# Tuning a nanobody against zebrafish NUDT18, swap by swap

The target was the zebrafish 8-oxo-dGDP phosphatase NUDT18: MDSQSSILEENLEKILRGEGLEFDSVAEQVDPVTLRKNVCYIVGAVIFNSKEEVLMVQEAKRECYGRWYLPAGRMEECESILEALQREVREEAGIDCQPITLLLVQEQGPRWVRFIFLAEETGGSLKTTAEADDESLQAHWWDRKSPLPLRAHDILSLIDAGLKYRRNPWFPVTQPVDFPCHVVCQRLFLTFISSRADADDRLWLLMSNNNTSHHPRLPIVVSFRTYISKAVSKLIEDCMPSSYISVHIRGILGVQHNGRIPGKTDGICFNTLVLLENTEEGAEIGSPPSLETDCYRWQEVTNQGLKAKIIERIKDGSVLPFQSL

The starting binder was a nanobody of 125 residues: QVQLQESGGGLVQAGGSLRLSCTTSGFKFQYWSMSWFRQAPGEEREFVGAIEASGYQTDYADSVEGRFTISRDNAKNTFYLQMNSLKTEDTAVYYCARDIWGYSYGLTEESFDYWGQGTQVTVSS

Folding the sequences together gives this model.
């Protein structure tokens, strides 16, 4: 095993463990995104007590005054995603919390991203009506059965996601990691599985060739105007015959963000697990799709331990759900 | 071309049992979570249950929990719905579907890209 292959394999292992990597520069000149100028990040919390009641806040905003919702709000400048979550829960509900895991990421392109967390109460006390302010009127534990006037019903699926996680946790837990990024992008674990008649399936990763590094790197796609999920389809259209290729985002392996320098580090990198499926009738099953460019190449994963870990993530759904709204 | 075909439907008396099969072709079945849905006349399609690709985890609607069991045989590209203690309200057309996420919340039909033709289950009193 040469040192370049060992570096690649260690980096792949880090991503699979949810640790992240230093963000590589993109090949093209791309202006950084700026929080609250051209991107909006929302954090929301699902928190249960010992009775499996869920923490709810009563809205103070004129448009939804008196209606109930999960603790949720916009990230502010110079915050990490976790700091924003803890701040919003404290401001709206009076509760201190410790994040357990991301439950899902929702998106409407790079301009709007919502991070939903399962978290646990660690302190504080429920906000009362005597403490009402512009953030919220009060907070209560809701038994999920009693009538409650909700601001919107979209939170019911988010609460259900929290309950499902508690019954069937995935590991490793998924939490954002502290790495700067200047754009909204995805680092792609872009996989293809080919079959052999009398042997185990082969696993292929798409690797980038367009850097001066001595080792291959995972592809990065930047999201500009379209849904984050659609950026992968654009890469596929650019590098292979795509009319027969279905692109399946299995989920997110990790989220990288740091937010320390407004206008420079307000971006997010999603480490995204993608499975390609060739839907052409009579397609060759032994090879990945032909590449129409030198910018990329297929790399077979021959390390059996690493292959098994990647296949497990593809099969068992131990990835963060990614929902385009 | 991806194909899903249900079989095993029929007429059964209340309290009885029935086993449905969904035979698949045209894709690598072992890498995909699969679900059962049902639709009674005049009603919307209802989630019944799901099984992950490896078979280790299953999930069921409250209305069938404890009575229905999902299993899969990846060597045969087939998964099953064992229905026990059948009730008249279980009467429906049963569909199998391929889940495009490995961890579906069951909230939208957009989570499923391929559907079978359906098999009729009728439970008589």
């Amino acid at each position: 095993m040469d040192s370049q292959s060992s570096i690649l394999e260690e980096n792949l292992e880090k991503i699979l463990r949810g640790e992240g990597l230093e963000f590589d520069s993109v090949a093209e000149q791309v202006d950084p995104v700026t929080l609250r100028k051209n991107v909006c990040y929302i954090v929301g919390a699902v928190i249960f007590n010992s009775k499996e009641e869920v923490l709810m806040v009563q809205e103070a905003k004129r448009e939804c005054y008196g209606r109930w919702y999960l603790p949720a709000g916009r990230m502010e400048e110079c915050e990490s995603i976790l700091e924003a979550l803890q701040r919003e829960v404290r401001e709206e509900a009076g509760i201190d919390c410790q994040p357990i895991t991301l439950l899902l990421v929702q998106e409407q392109g790079p301009r709007w991203v919502r991070f939903i967390f399962l978290a646990e109460e660690t302190g504080g006390s429920l906000k009362t009506t005597a403490e009402a302010d512009d953030e919220s009127l009060q907070a209560h534990w809701w038994d999920r059965k009693s009538p409650l006037p909700l601001r919107a019903h979209d939170i019911l699926s988010l609460i259900d996601a929290g309950l499902k996680y508690r019954r069937n946790p995935w590991f490793p837990v998924t939490q954002p990691v502290d790495f700067p990024c200047h754009v909204v992008c995805q680092r792609l674990f872009l996989t293809f599985i080919s079959s052999r008649a009398d042997a185990d399936d082969r696993l292929w990763l798409l690797m980038s060739n367009n850097n001066t590094s001595h080792h291959p790197r995972l592809p990065i796609v930047v999201s500009f105007r379209t849904y984050i999920s659609k950026a992968v389809s654009k890469l596929i259209e650019d590098c292979m015959p795509s009319s027969y290729i279905s692109v399946h985002i299995r989920g997110i392996l990790g989220v990288q963000h740091n937010g320390r320098i407004p206008g420079k580090t307000d971006g997010i990198c999603f480490n995204t697990l993608v499975l390609l499926e060739n839907t052409e009738e009579g397609a060759e099953i032994g090879s990945p799709p032909s590449l129409e460019t030198d910018c990329y190449r297929w790399q077979e994963v021959t390390n059996q331990g690493l292959k098994a870990k990647i296949i497990e993530r593809i099969k068992d759904g131990s990835v963060l759900p990614f929902q385009s709204l | 071309q991806v194909q899903l075909q249900e079989s095993g439907g029929g007429l059964v008396q209340a309290g009885g049992s029935l086993r449905l099969s969904c035979t698949t072709s045209g894709f690598k079945f072992q890498y995909w979570s699969m679900s059962w849905f049902r639709q009674a006349p005049g009603e919307e399609r209802e989630f019944v249950g799901a099984i992950e690709a490896s078979g280790y985890q299953t999930d069921y609607a409250d209305s069938v929990e404890g009575r229905f069991t999902i299993s899969r045989d990846n060597a045969k590209n087939t998964f099953y719905l064992q229905m026990n203690s059948l009730k008249t309200e279980d009467t429906a057309v049963y569909y199998c579907a391929r889940d495009i996420w490995g961890y579906s919340y069951g909230l939208t039909e957009e989570s499923f890209d391929y559907w079978g033709q359906g098999t009729q289950v009728t439970v008589s009193s």

Numbering runs sequentially along each chain and follows no antibody scheme. All structures and changes in binding described here were computed, not measured.

The site combined target strands carrying H248, R250, L275 and E277, a helical stretch from I311 to D316, and a loop around N168 and W170. All three of the nanobody's binding loops, CDR1 to CDR3, touched it. Each mutant was made from the running best and compared with it.

## CDR1 and the target's strands

The swap W32D, in CDR1, was predicted to destabilize the complex greatly. The tryptophan had rested against the target's H248, R250 and L275, offering them a broad, flat surface. With a small, charged aspartate there, the binder could not be placed reliably, so no new contacts could be trusted. The start remained the running best.

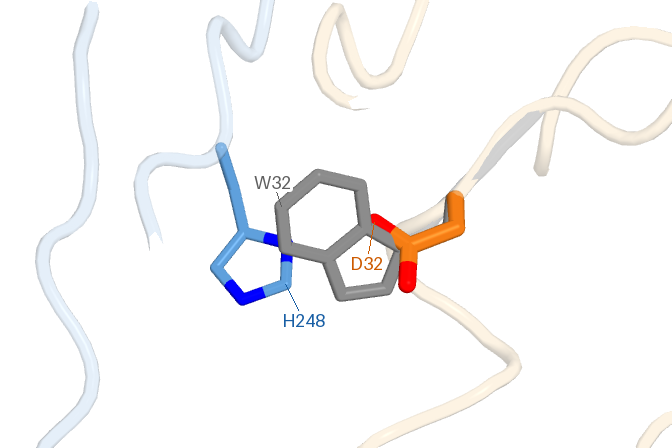
W32D near target H248, with the old binder laid onto the new pose, the old side chain in gray, the new one in orange and the target in blue. These views use one predicted model apiece and draw its polar contacts as dashes; a bond that most other predictions lack is treated as absent in the text.

For W32T, the predicted effect was also strongly negative, and the swap was dropped. Again the binder's placement was uncertain. Threonine is neutral, so negative charge could not be the whole story; it was probably too small to cover what the ring had covered.

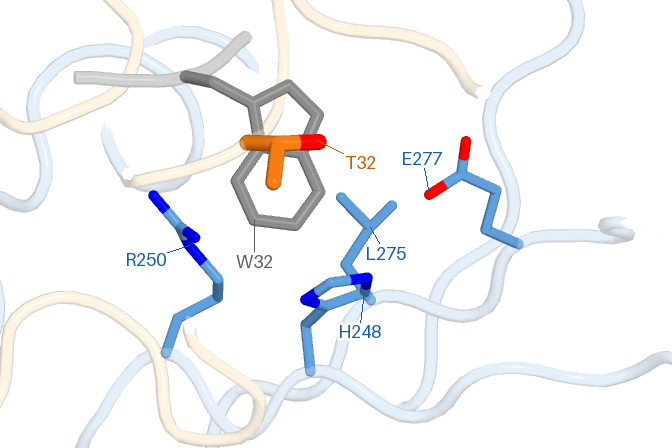
W32T with target H248, R250, L275 and E277.

The W32R mutant was expected to be a far weaker binder, and it too gave no dependable arrangement. Arginine is long, but flexible and positive, a doubtful neighbor for the target's R250. Together these swaps suggested that the patch needed a large, mostly nonpolar surface. W32 stayed.

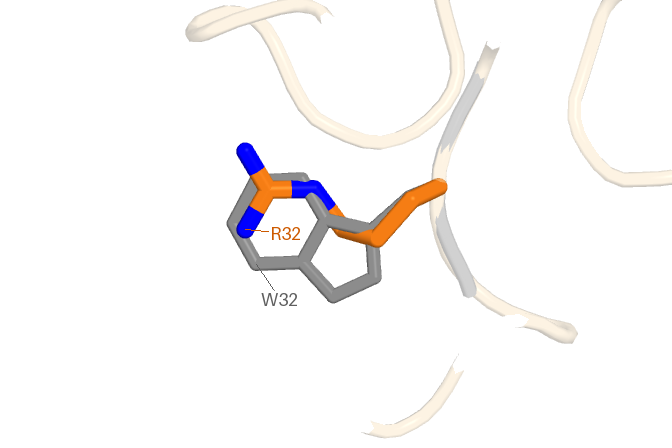
W32R, with the old binder laid onto the new pose and no target residue close enough to be drawn.

## CDR2 and the loop around target N168

Q57R, in CDR2, was predicted to stabilize the complex and became the running best. Glutamine had only grazed the target's N168. Arginine lay against that residue and formed hydrogen bonds to S318 and to the backbone of P169 and D316. Its reach and its hydrogen-donating tip plausibly let it bridge these separate stretches of the target.

Elsewhere, the binder's Y31 gained contact with target I311 and the backbone of binder I100 bonded to target R250, while binder Y105 lost touch with target A161 and P321.

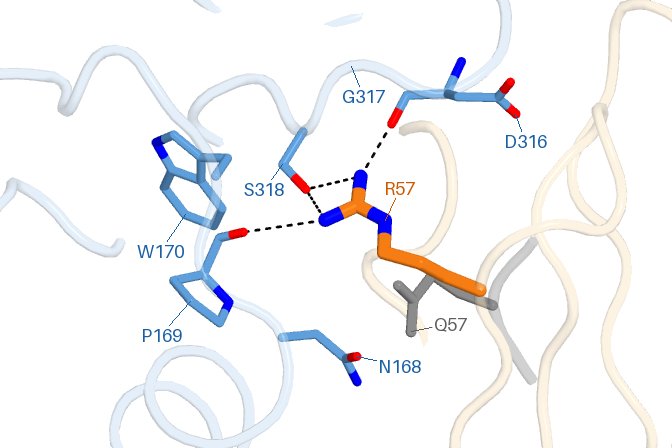
Q57R with target N168, P169, W170, D316 and S318.

## CDR3 beside target H248 and R250

With I100D, in CDR3, predicted binding was essentially unchanged. The backbone hydrogen bond to target R250 gave way to a bond from aspartate to target H248. The binder's W32 also traded its contacts with target R250 and L275 for contact with E277. Gains and losses may have cancelled, and I100 was retained.

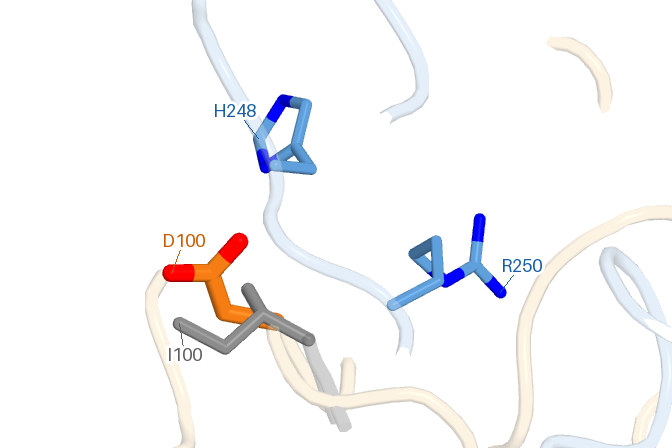
I100D with target H248 and R250.

## CDR2 and the helix ending at target D316

The CDR2 swap E52K had a neutral predicted effect and was not kept. Glutamate had sat against the target's D316, putting like charges together. Lysine removed that pairing, kept the contact and bonded to the backbone of D316, though it formed no salt bridge. Meanwhile, a salt bridge between binder D59 and target R167 disappeared, which may have offset the relief.

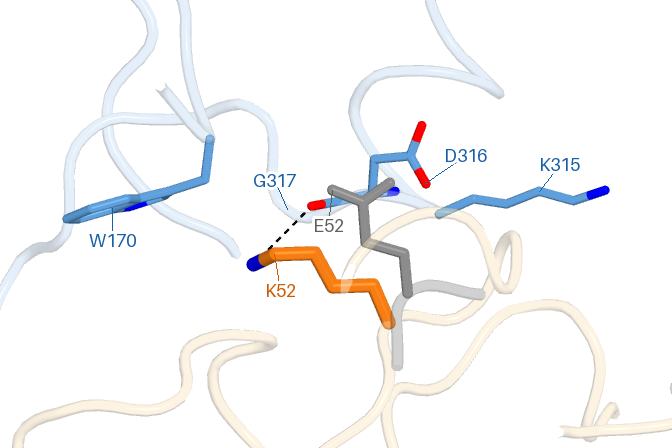
E52K with target W170, K315, D316 and G317.

The E52T mutant was predicted to bind more tightly, and the swap joined Q57R in the running best. Threonine still touched target D316, without the opposing negative charge. The binder's R57 gained a hydrogen bond to target N168 and contact with W170, although its bond to the D316 backbone was lost, as were some CDR1 contacts. Since lysine had also removed the acid, the benefit probably depended on doing so with a compact, neutral side chain.

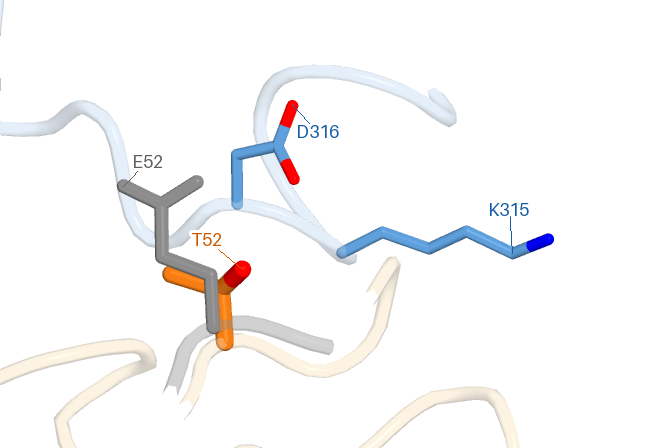
E52T with target K315 and D316.

Further along CDR2, S54D left predicted binding about where it was and was set aside. Serine had formed a hydrogen bond to target D316. Aspartate instead leaned on K315 and D316, and its backbone bonded to that of K315. It also put a negative charge beside D316, which may have cost as much as the added contact was worth.

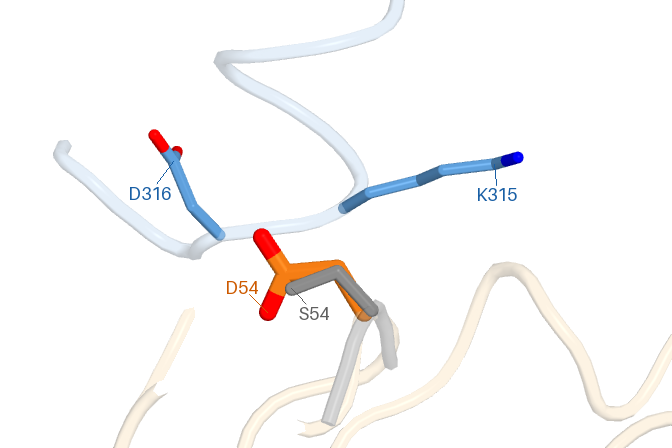
S54D with target K315 and D316.

S54H was likewise expected to be neither a stronger nor a weaker binder. Histidine exchanged serine's hydrogen bond to target D316 for one to E312, touched E312, K315 and D316, and made the backbone bond with K315. This fuller set of contacts did not explain the flat result. The running best kept its serine.

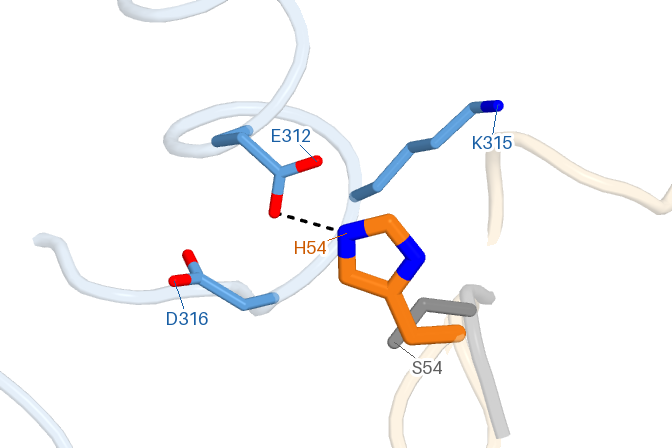
S54H with target E312, K315 and D316.

The predicted effect of S54W was large and negative, so it was discarded. The hydrogen bond to target D316 vanished, and tryptophan settled against target L275 and K315 as the whole binder shifted. In CDR1, Y31 lost its hold on target I193 and D201, while K28 moved from target S195 toward E277, N278 and T279. The ring was probably too bulky for the original arrangement.

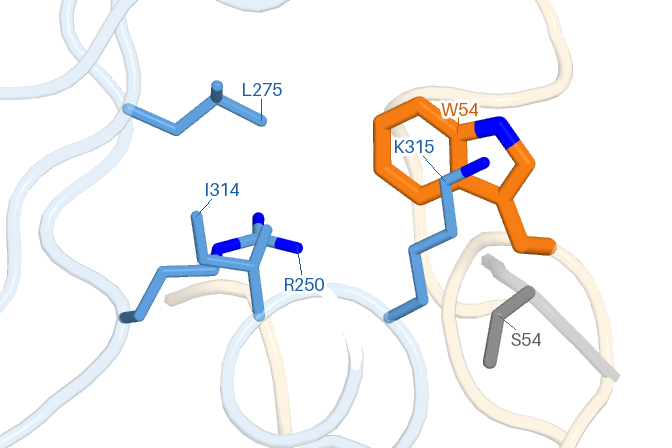
S54W with target R250, L275, I314 and K315, the old binder laid onto the new pose.

S54N was predicted to stabilize the complex slightly and was carried forward with Q57R and E52T. Asparagine preserved a hydrogen bond to target D316, added one to E312, and met K315 through both side-chain contact and a backbone bond. The binder's G102 gained a backbone bond with target R250, while R57 gave up a hydrogen bond to target N168.

Aspartate and histidine had made the K315 backbone bond too, without benefit. The likelier advantage was a neutral amide able to donate hydrogen bonds to both of the helix's acidic residues.

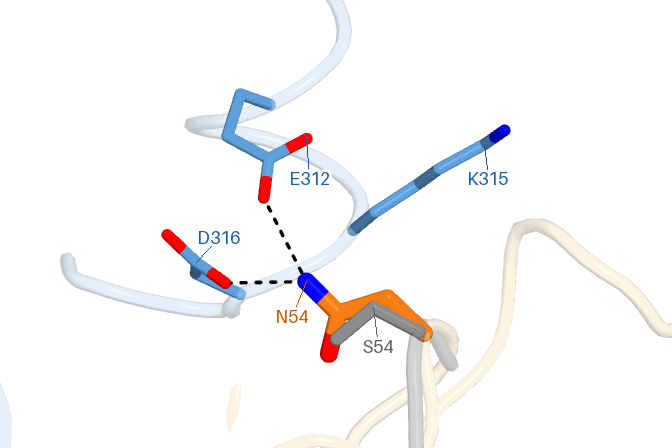
S54N with target E312, K315 and D316.

## Backbone contacts in CDR3 and CDR2

Back in CDR3, I100Q made no appreciable difference to predicted binding and was not adopted. In place of isoleucine's backbone bond to target R250, glutamine touched target H248 and formed a hydrogen bond with it. The binder lost the bonds from N54 to target E312 and from K28 to target S195. As with aspartate, reaching H248 seemed to be an even trade.

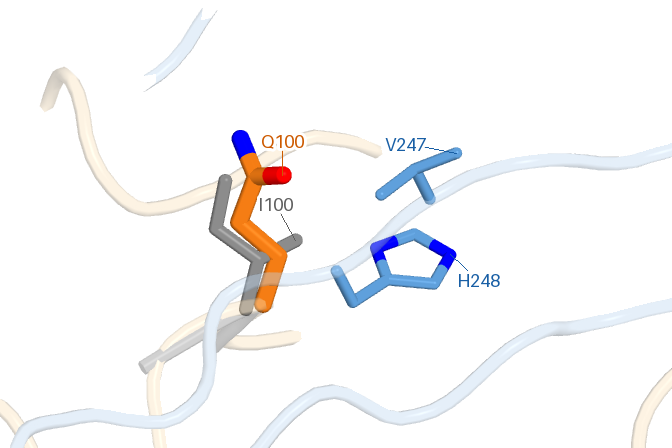
I100Q with target V247 and H248.

The A53S mutant, in CDR2, was predicted to bind more weakly, so alanine stayed. Serine retained alanine's contact and backbone bond with target K315, and even added a hydrogen bond to that residue's backbone. However, binder N54 lost its bond to target E312, and binder R57 its bond to the backbone of target P169. Fitting a hydroxyl here may have disturbed the neighbors, and a polar group must also pay to shed its water.

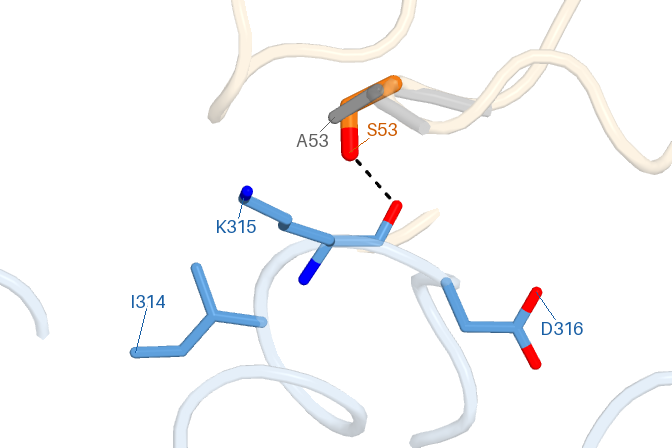
A53S with target I314, K315 and D316.

I100L was predicted to destabilize the complex, leaving the running best unchanged. Leucine only brushed target H248, I249 and R250, and the backbone bond to R250 was gone. The binder's W32 lost target L275, and R57 left target N168 for a salt bridge with D316. Aspartate and glutamine had replaced the R250 bond with one to H248; leucine's side chain could not, which may explain why it fared worse.

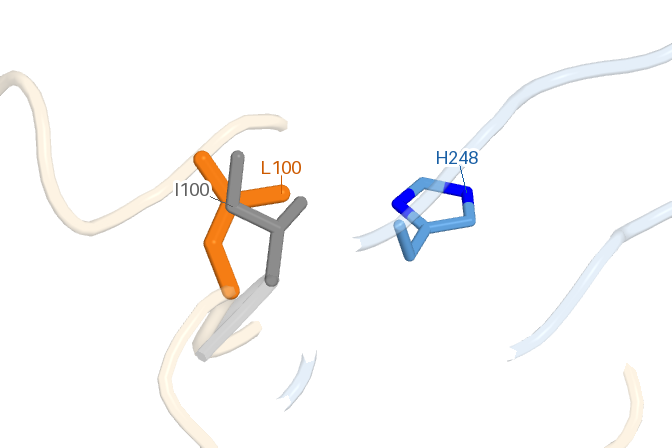
I100L with target H248.

## The whole interface

The overall best was E52T+S54N+Q57R, expected to be a far stronger binder than the start, with a confidently modelled interface. All its swaps lay in CDR2.

Its sequence was: QVQLQESGGGLVQAGGSLRLSCTTSGFKFQYWSMSWFRQAPGEEREFVGAITANGYRTDYADSVEGRFTISRDNAKNTFYLQMNSLKTEDTAVYYCARDIWGYSYGLTEESFDYWGQGTQVTVSS

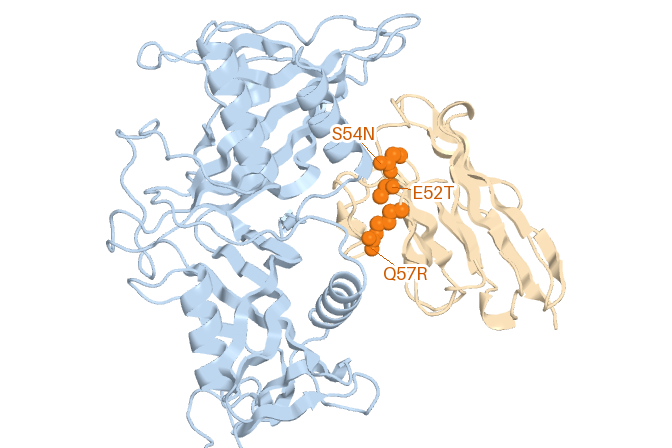
The final complex, with the target in pale blue, the binder in pale orange and the side chains of E52T+S54N+Q57R as orange spheres.

The predictions favored a binder anchored by aromatic side chains. W32 covered the target's H248, R250, L275 and E277, and none of the replacements tried came close. Binder Y31 lay against target I193 and the helix, W101 against target F322 and its neighbors, and Y103 and Y105 against target W170, while R98 formed a salt bridge with target E277. Those positions were not varied, so their importance rested on modelled contacts alone.

Around the target's acidic E312 and D316, the predictions favored compact, neutral side chains: threonine at binder position 52, alanine at 53 and, by a small margin, asparagine at 54. At 57 they preferred arginine, long enough to reach the target loop from N168 to W170. Position 100 accepted isoleucine or a polar residue able to bond to target H248.

The choices to avoid, by these predictions, were a small or charged residue at 32, glutamate at 52, serine at 53, tryptophan's bulk at 54 and leucine at 100. An extra hydrogen bond was no guarantee of tighter predicted binding, and had to be weighed against what the rest of the interface gave up.